The target was a T9SS type A sorting domain-containing protein from Chryseobacterium, possibly just one domain of it. The binding site lay mainly on its strands and loops, with a helical patch contributing two basic side chains. The binder was a nanobody (VHH) of 117 residues. Every structure and outcome described here was computed, and none was measured.

Target sequence: MKSGQKLNIAIKNAKRNLKAEIYDMTGQLLTAARGSVEEINKKVNDRMQNLKTGIYIISIYDEDTSLYQSKIIKE

Starting nanobody: EVQLVESGGGLVQTGGSLRLSCTASGSGFSLYNLGWYRQVPGTQYELVAGIQIDGSANYEDSVKGRFTISRDNAKNTLYLQMNSLKPEDTGMYYCAGRNLLLLRSSWGQGTQVTVSS

Residues are numbered sequentially along each chain, not by an antibody scheme. In the starting model, the nanobody's framework supplied much of the interface. Its Y45 and L47 paired backbone to backbone with target A32 and L30, its Y37 and W107 rested against target L29, and its E46 formed a salt bridge with target R47. From the CDR loops, N33, R98 and S105 reached target T26, Y23 and E21, respectively. Each step mutated the working design, meaning the best nanobody up to that point, and was compared with it.

## Step 1: G50L/L103I

With G50L/L103I, predicted affinity decreased sharply. G50 in CDR2 had only grazed target Q28, as L103 in CDR3 had target Y61, and the variant could not be placed reliably on the target. Leucine may have needed more room than the glycine site offered, though the branched isoleucine could also have disturbed CDR3.

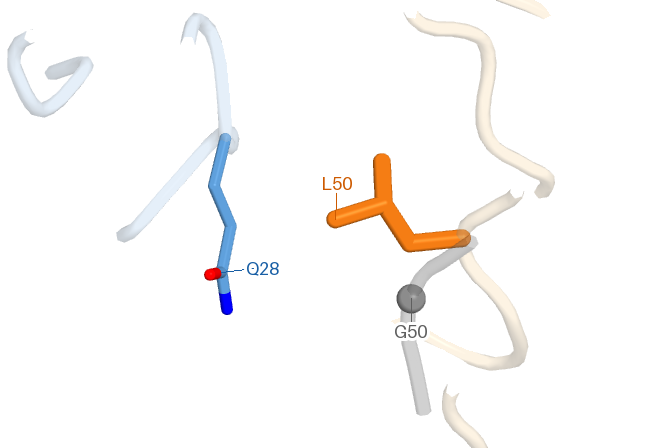
G50L beside target Q28, with the old side chain in gray, the new one in orange and the target in blue. Here and below, any dashes link polar atoms that lie close in one sampled model; the discussion ignores those that don't recur across predictions.

## Step 2: N33H/N58D/R98L

N33H/N58D/R98L greatly reduced predicted binding. N33 in CDR1 had hydrogen-bonded to the backbone of target T26, N58 in CDR2 had brushed target Q28, and R98 in CDR3 had lain against target Y23. No dependable pose emerged. Histidine may not have reproduced asparagine's bonding geometry, and leucine lacks arginine's reach.

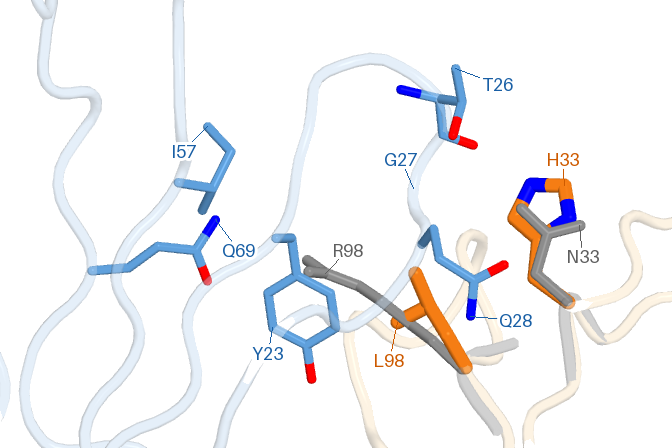
R98L and N33H overlaid on the earlier pose, near target Y23, T26, G27 and Q28.

## Step 3: N33Y/G35H/R98N

A large decrease in predicted affinity followed N33Y/G35H/R98N. Besides changing the partners of target T26 and Y23, it put a ring at CDR1 position 35, where glycine had just reached target Q28. Crowding by two new rings was plausible, but the model was too uncertain to show it.

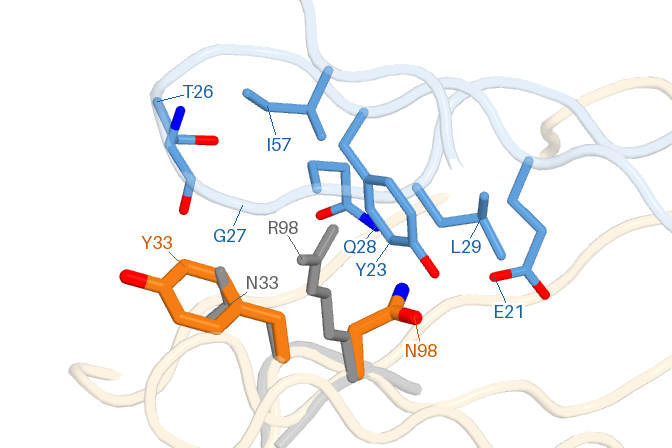
N33Y and R98N on the earlier pose, with target residues including Y23, T26 and Q28.

## Step 4: Q52L/L103Q

Q52L/L103Q reduced predicted binding. Q52 in CDR2 and L103 in CDR3 had made only marginal contact with target T26 and Y61, respectively. The first position became hydrophobic and the second polar, and the variant had no reliable placement. Such faint contacts did not explain the loss.

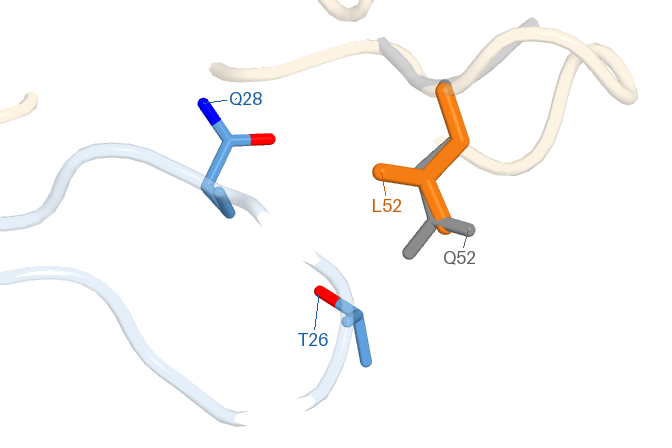
Q52L superimposed on the earlier pose, beside target T26 and Q28.

## Step 5: N33T/Q52S/R98F

Predicted affinity decreased with N33T/Q52S/R98F. The smaller polar residues at binder positions 33 and 52 may have fallen short of target T26, while phenylalanine offered target Y23 a ring but no positive charge. Without a trustworthy pose, these remained conjectures. The starting nanobody was still the working design.

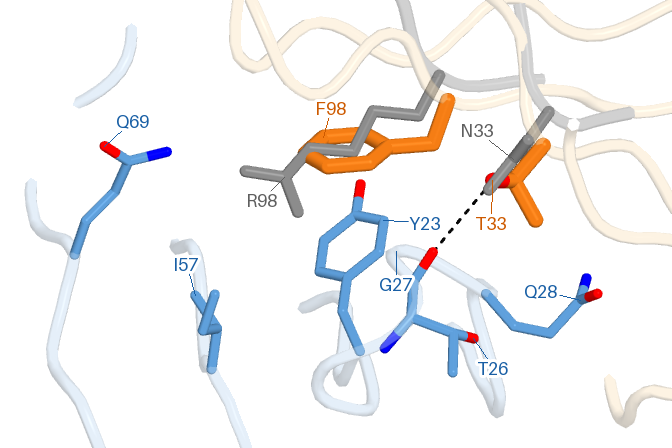
N33T and R98F with target residues including Y23, T26, G27 and Q28.

## Step 6: I53T/L102I

With I53T/L102I, predicted affinity increased sharply, and both mutations entered the working design. Neither position 53 in CDR2 nor 102 in CDR3 held a consistent contact with the target, before or after. Two hydrogen bonds appeared elsewhere: from the backbone of binder L34 to target Q28, and from binder R104 to the backbone of target D64. The effect was therefore probably indirect. A smaller, more polar residue in one loop, or altered branching in the other, may have positioned nearby residues more favorably, but the two mutations were never tested separately.

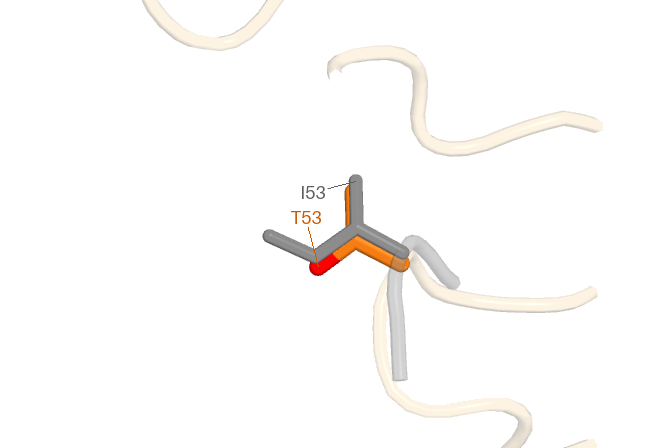
I53T, with no target residue near enough to be drawn.

## Step 7: Q52L/N99H/L103Q

Predicted binding was greatly reduced by Q52L/N99H/L103Q. N99 in CDR3 had lacked a stable target partner, and binder Q52 and L103 had merely skimmed target T26 and Y61. The variant gave no reliable pose, so the contacts left the cause open.

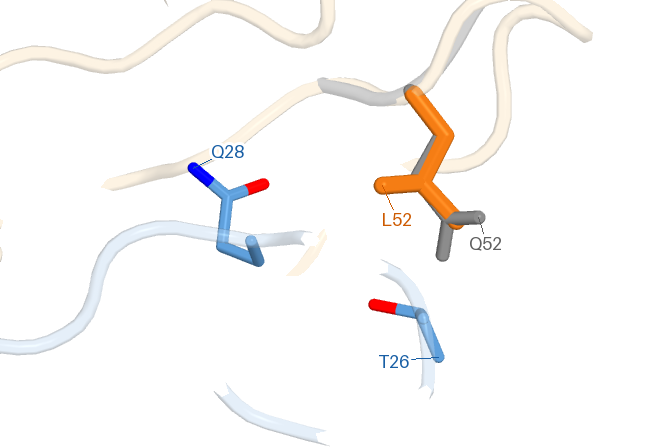
Q52L laid onto the earlier pose, next to target T26 and Q28.

## Step 8: Q52L/A57T

Q52L/A57T decreased predicted affinity. In CDR2, L52 settled against target Q28, while position 57 still had no steady contact. Binder N33 and N58 gained hydrogen bonds to the target's G27 backbone and Q28, respectively. However, binder T43 lost its backbone pairing with target R34, and binder E46 lost both its hydrogen bond to target T31 and its packing against target R47. The framework losses may have outweighed the loop gains.

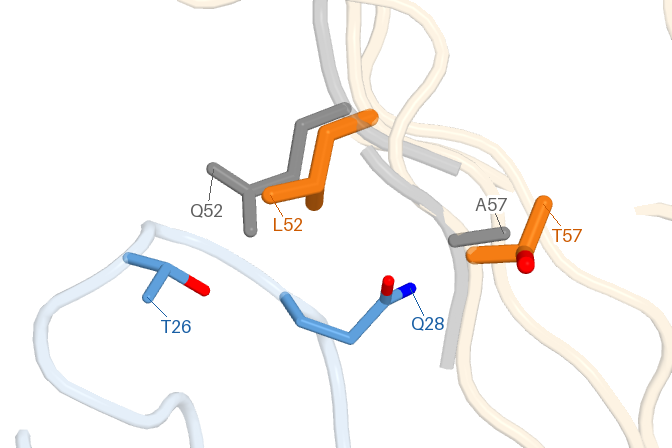
Q52L and A57T with target T26 and Q28.

## Step 9: Q52L/L103Q

Applied to the updated working design, Q52L/L103Q strongly reduced predicted binding. Binder L52 lay against target T26 and Q28, and binder R98 gained a hydrogen bond to target Y23. Meanwhile, position 103 lost its light touch on target Y61, binder T43 lost its backbone pairing with target R34, and binder Q44 came away from target A33 and K43. Again, new loop contacts seemed not to compensate for a loosened framework.

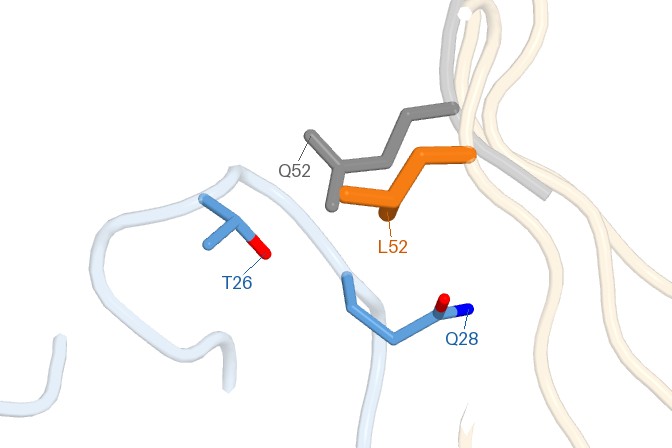
Q52L alongside target T26 and Q28.

## Step 10: Q52L/D54S/N99H

Q52L/D54S/N99H improved predicted binding, and all three mutations were carried forward. Where glutamine had only brushed target T26, binder L52 rested on both T26 and Q28, whose side-chain carbons can suit a hydrophobic neighbor. Positions 54 in CDR2 and 99 in CDR3 had no steady target contact in either form.

Binder N33 gained a hydrogen bond to the backbone of target G27, the backbone of binder I51 gained one to target Q28, and binder T43 added packing against target R34. Two hydrogen bonds disappeared, from binder G42 to target K43 and from binder R104 to the backbone of target D64. Q52L had appeared in four unsuccessful variants, so it could not simply take the credit. Unlike in steps 8 and 9, the backbone pairing of binder T43 survived, which may have mattered.

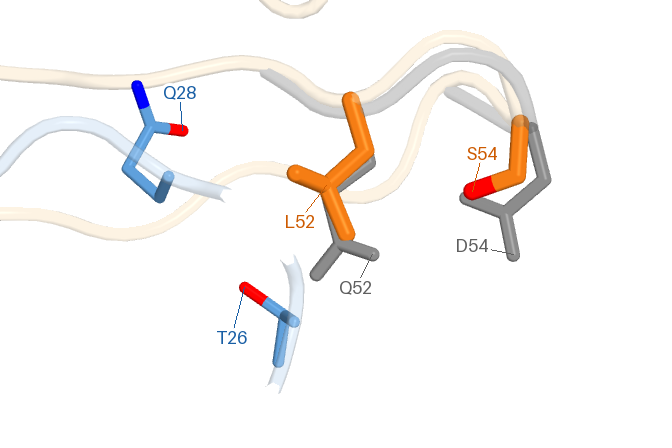
Q52L and D54S with target T26 and Q28.

## Step 11: G50R/R104P

After G50R/R104P, predicted affinity decreased steeply. R104 in CDR3 had formed a salt bridge with target D64, which proline cannot make, and arginine at binder position 50 added bulk and charge near target Q28. Either could have accounted for the absence of a dependable pose.

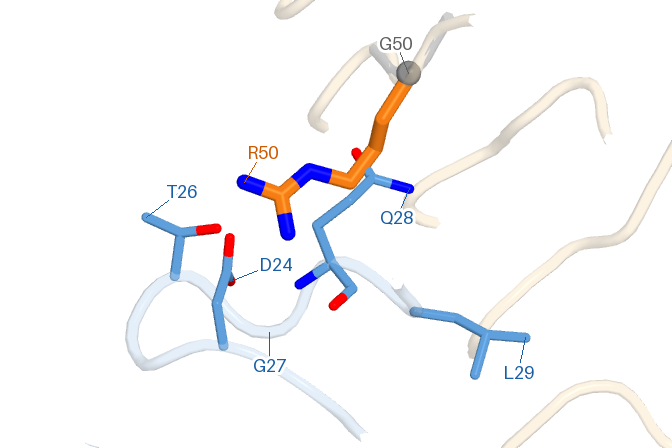
G50R on the earlier pose, among target D24, T26, G27, Q28 and L29.

## Step 12: I51F/S105Q

I51F/S105Q left predicted binding much reduced. I51 in CDR2 had bonded to target Q28 through its backbone, and S105 in CDR3 had hydrogen-bonded to target K19 and E21. The new placement was uncertain. Glutamine may have been too long for the serine's niche, or phenylalanine may have shifted the CDR2 backbone.

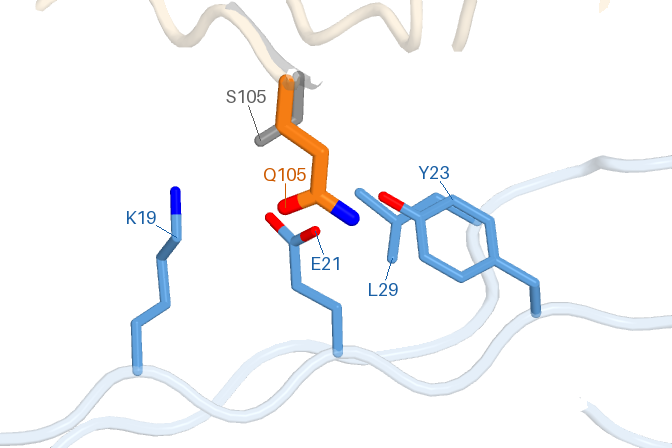
S105Q overlaid on the earlier pose, near target K19, E21, Y23 and L29.

## Step 13: G50T/L103I

Predicted affinity decreased greatly with G50T/L103I. The original residues had lightly touched target Q28 and Y61, and no reliable complex was modelled. Even threonine may have been too large at binder position 50, but L103I was also present in step 1 and was an equally possible cause.

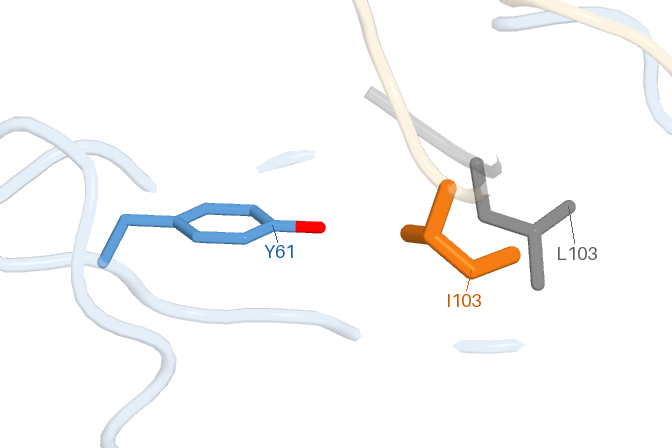
L103I on the earlier pose, beside target Y61.

## Step 14: L52E/L103G/R104K

L52E/L103G/R104K brought a large reduction in predicted binding. Glutamate put a charge where leucine had covered target T26 and Q28, and glycine removed the side chain near target Y61, perhaps loosening CDR3. Lysine kept the charge suited to target D64, though not arginine's shape. The pose was too uncertain to separate these effects.

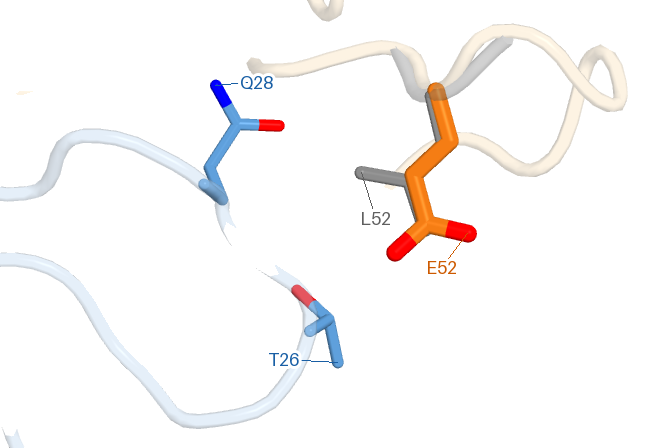
L52E superimposed on the earlier pose, with target T26 and Q28.

## Step 15: G35P/G50L/R98Q

With G35P/G50L/R98Q, predicted binding was sharply reduced. Both glycines bordering target Q28 were replaced, as was the arginine lying against target Y23, and no convincing pose resulted. Proline restricts the backbone and removes an amide hydrogen, so the nanobody's own fold may also have suffered.

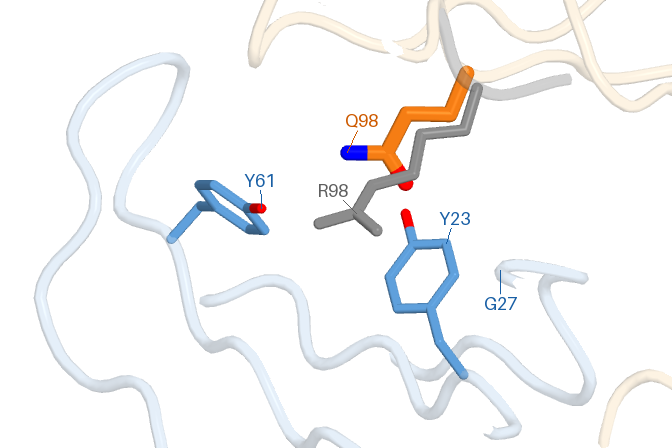
R98Q laid onto the earlier pose, near target Y23, G27 and Y61.

## Step 16: I51L/R98Y/S105Y

I51L/R98Y/S105Y decreased predicted affinity by a wide margin. Leucine could in principle have kept the backbone bond to target Q28, but tyrosine was a bulky substitute for the serine beside target K19 and E21, and an uncharged one for the arginine on target Y23. With no reliable pose, a poor fit could only be inferred.

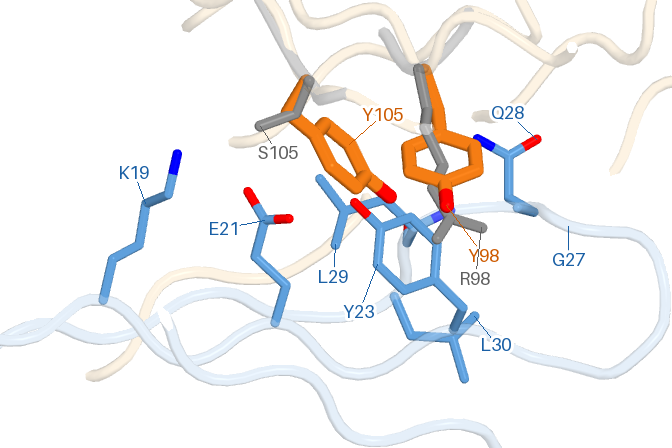
S105Y and R98Y on the earlier pose, with target residues including K19, E21 and Y23.

## Step 17: L34H/G50L/N58Q

Predicted binding was strongly reduced by L34H/G50L/N58Q. All three positions had bordered target Q28, with L34 in CDR1 bonding to it through the backbone. The variant could not be placed with confidence. A polar ring at 34, or extra bulk at 50 and 58, may have distorted the surface that received this target glutamine.

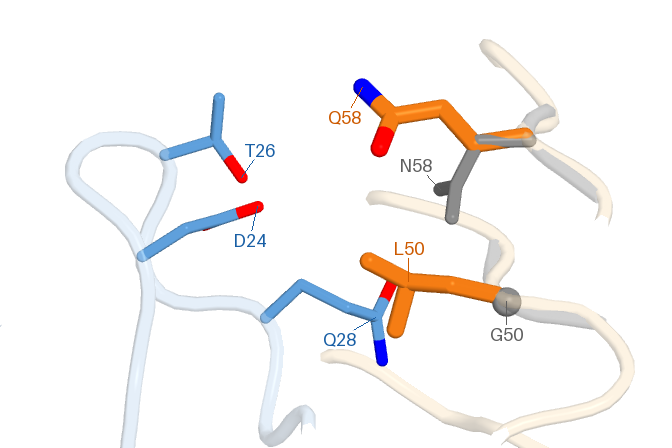
N58Q and G50L overlaid on the earlier pose, near target D24, T26 and Q28.

## The resulting design

The best design overall came from step 10 and carried Q52L/I53T/D54S/N99H/L102I. Its predicted binding was greatly improved over the start, although the modelled interface was only moderately confident.

Final nanobody: EVQLVESGGGLVQTGGSLRLSCTASGSGFSLYNLGWYRQVPGTQYELVAGILTSGSANYEDSVKGRFTISRDNAKNTLYLQMNSLKPEDTGMYYCAGRHLLILRSSWGQGTQVTVSS

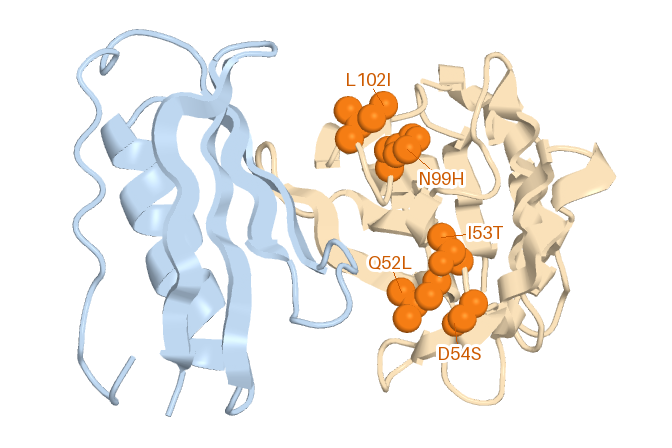
The whole final complex, with the target in pale blue, the binder in pale orange and side chains that differ from the start as orange spheres.

## What this target wants

The predictions favored a binder whose framework lay along the target's strand, with binder T43, Y45 and L47 paired to the backbone of target R34, A32 and L30. Aromatic binder residues Y37 and W107 covered target L29 while hydrogen-bonding to target Q28 and E21, and acidic binder E46 met target R47. These positions were never mutated, but both variants modelled without the T43 pairing had reduced predicted binding.

In the binder's loops, the favored arrangement gave target Q28 backbone hydrogen bonds from L34 and I51, with a small amide at 33 and, in the right company, leucine at 52 nearby. It kept arginine at 98 against target Y23, arginine at 104 opposite target D64, and a small hydroxyl at 105 for target K19 and E21. The largest predicted gain came from T53 and I102 together, so loop positions without direct contacts also deserved attention.

The predictions disfavored every variant that replaced binder G35, G50, R98 or L103, changed N33 or R104, or enlarged S105. Those mutations always came with others, so none was individually shown to be at fault. The pattern argued against crowding target Q28, and against adding loop contacts at the expense of the framework's backbone pairing.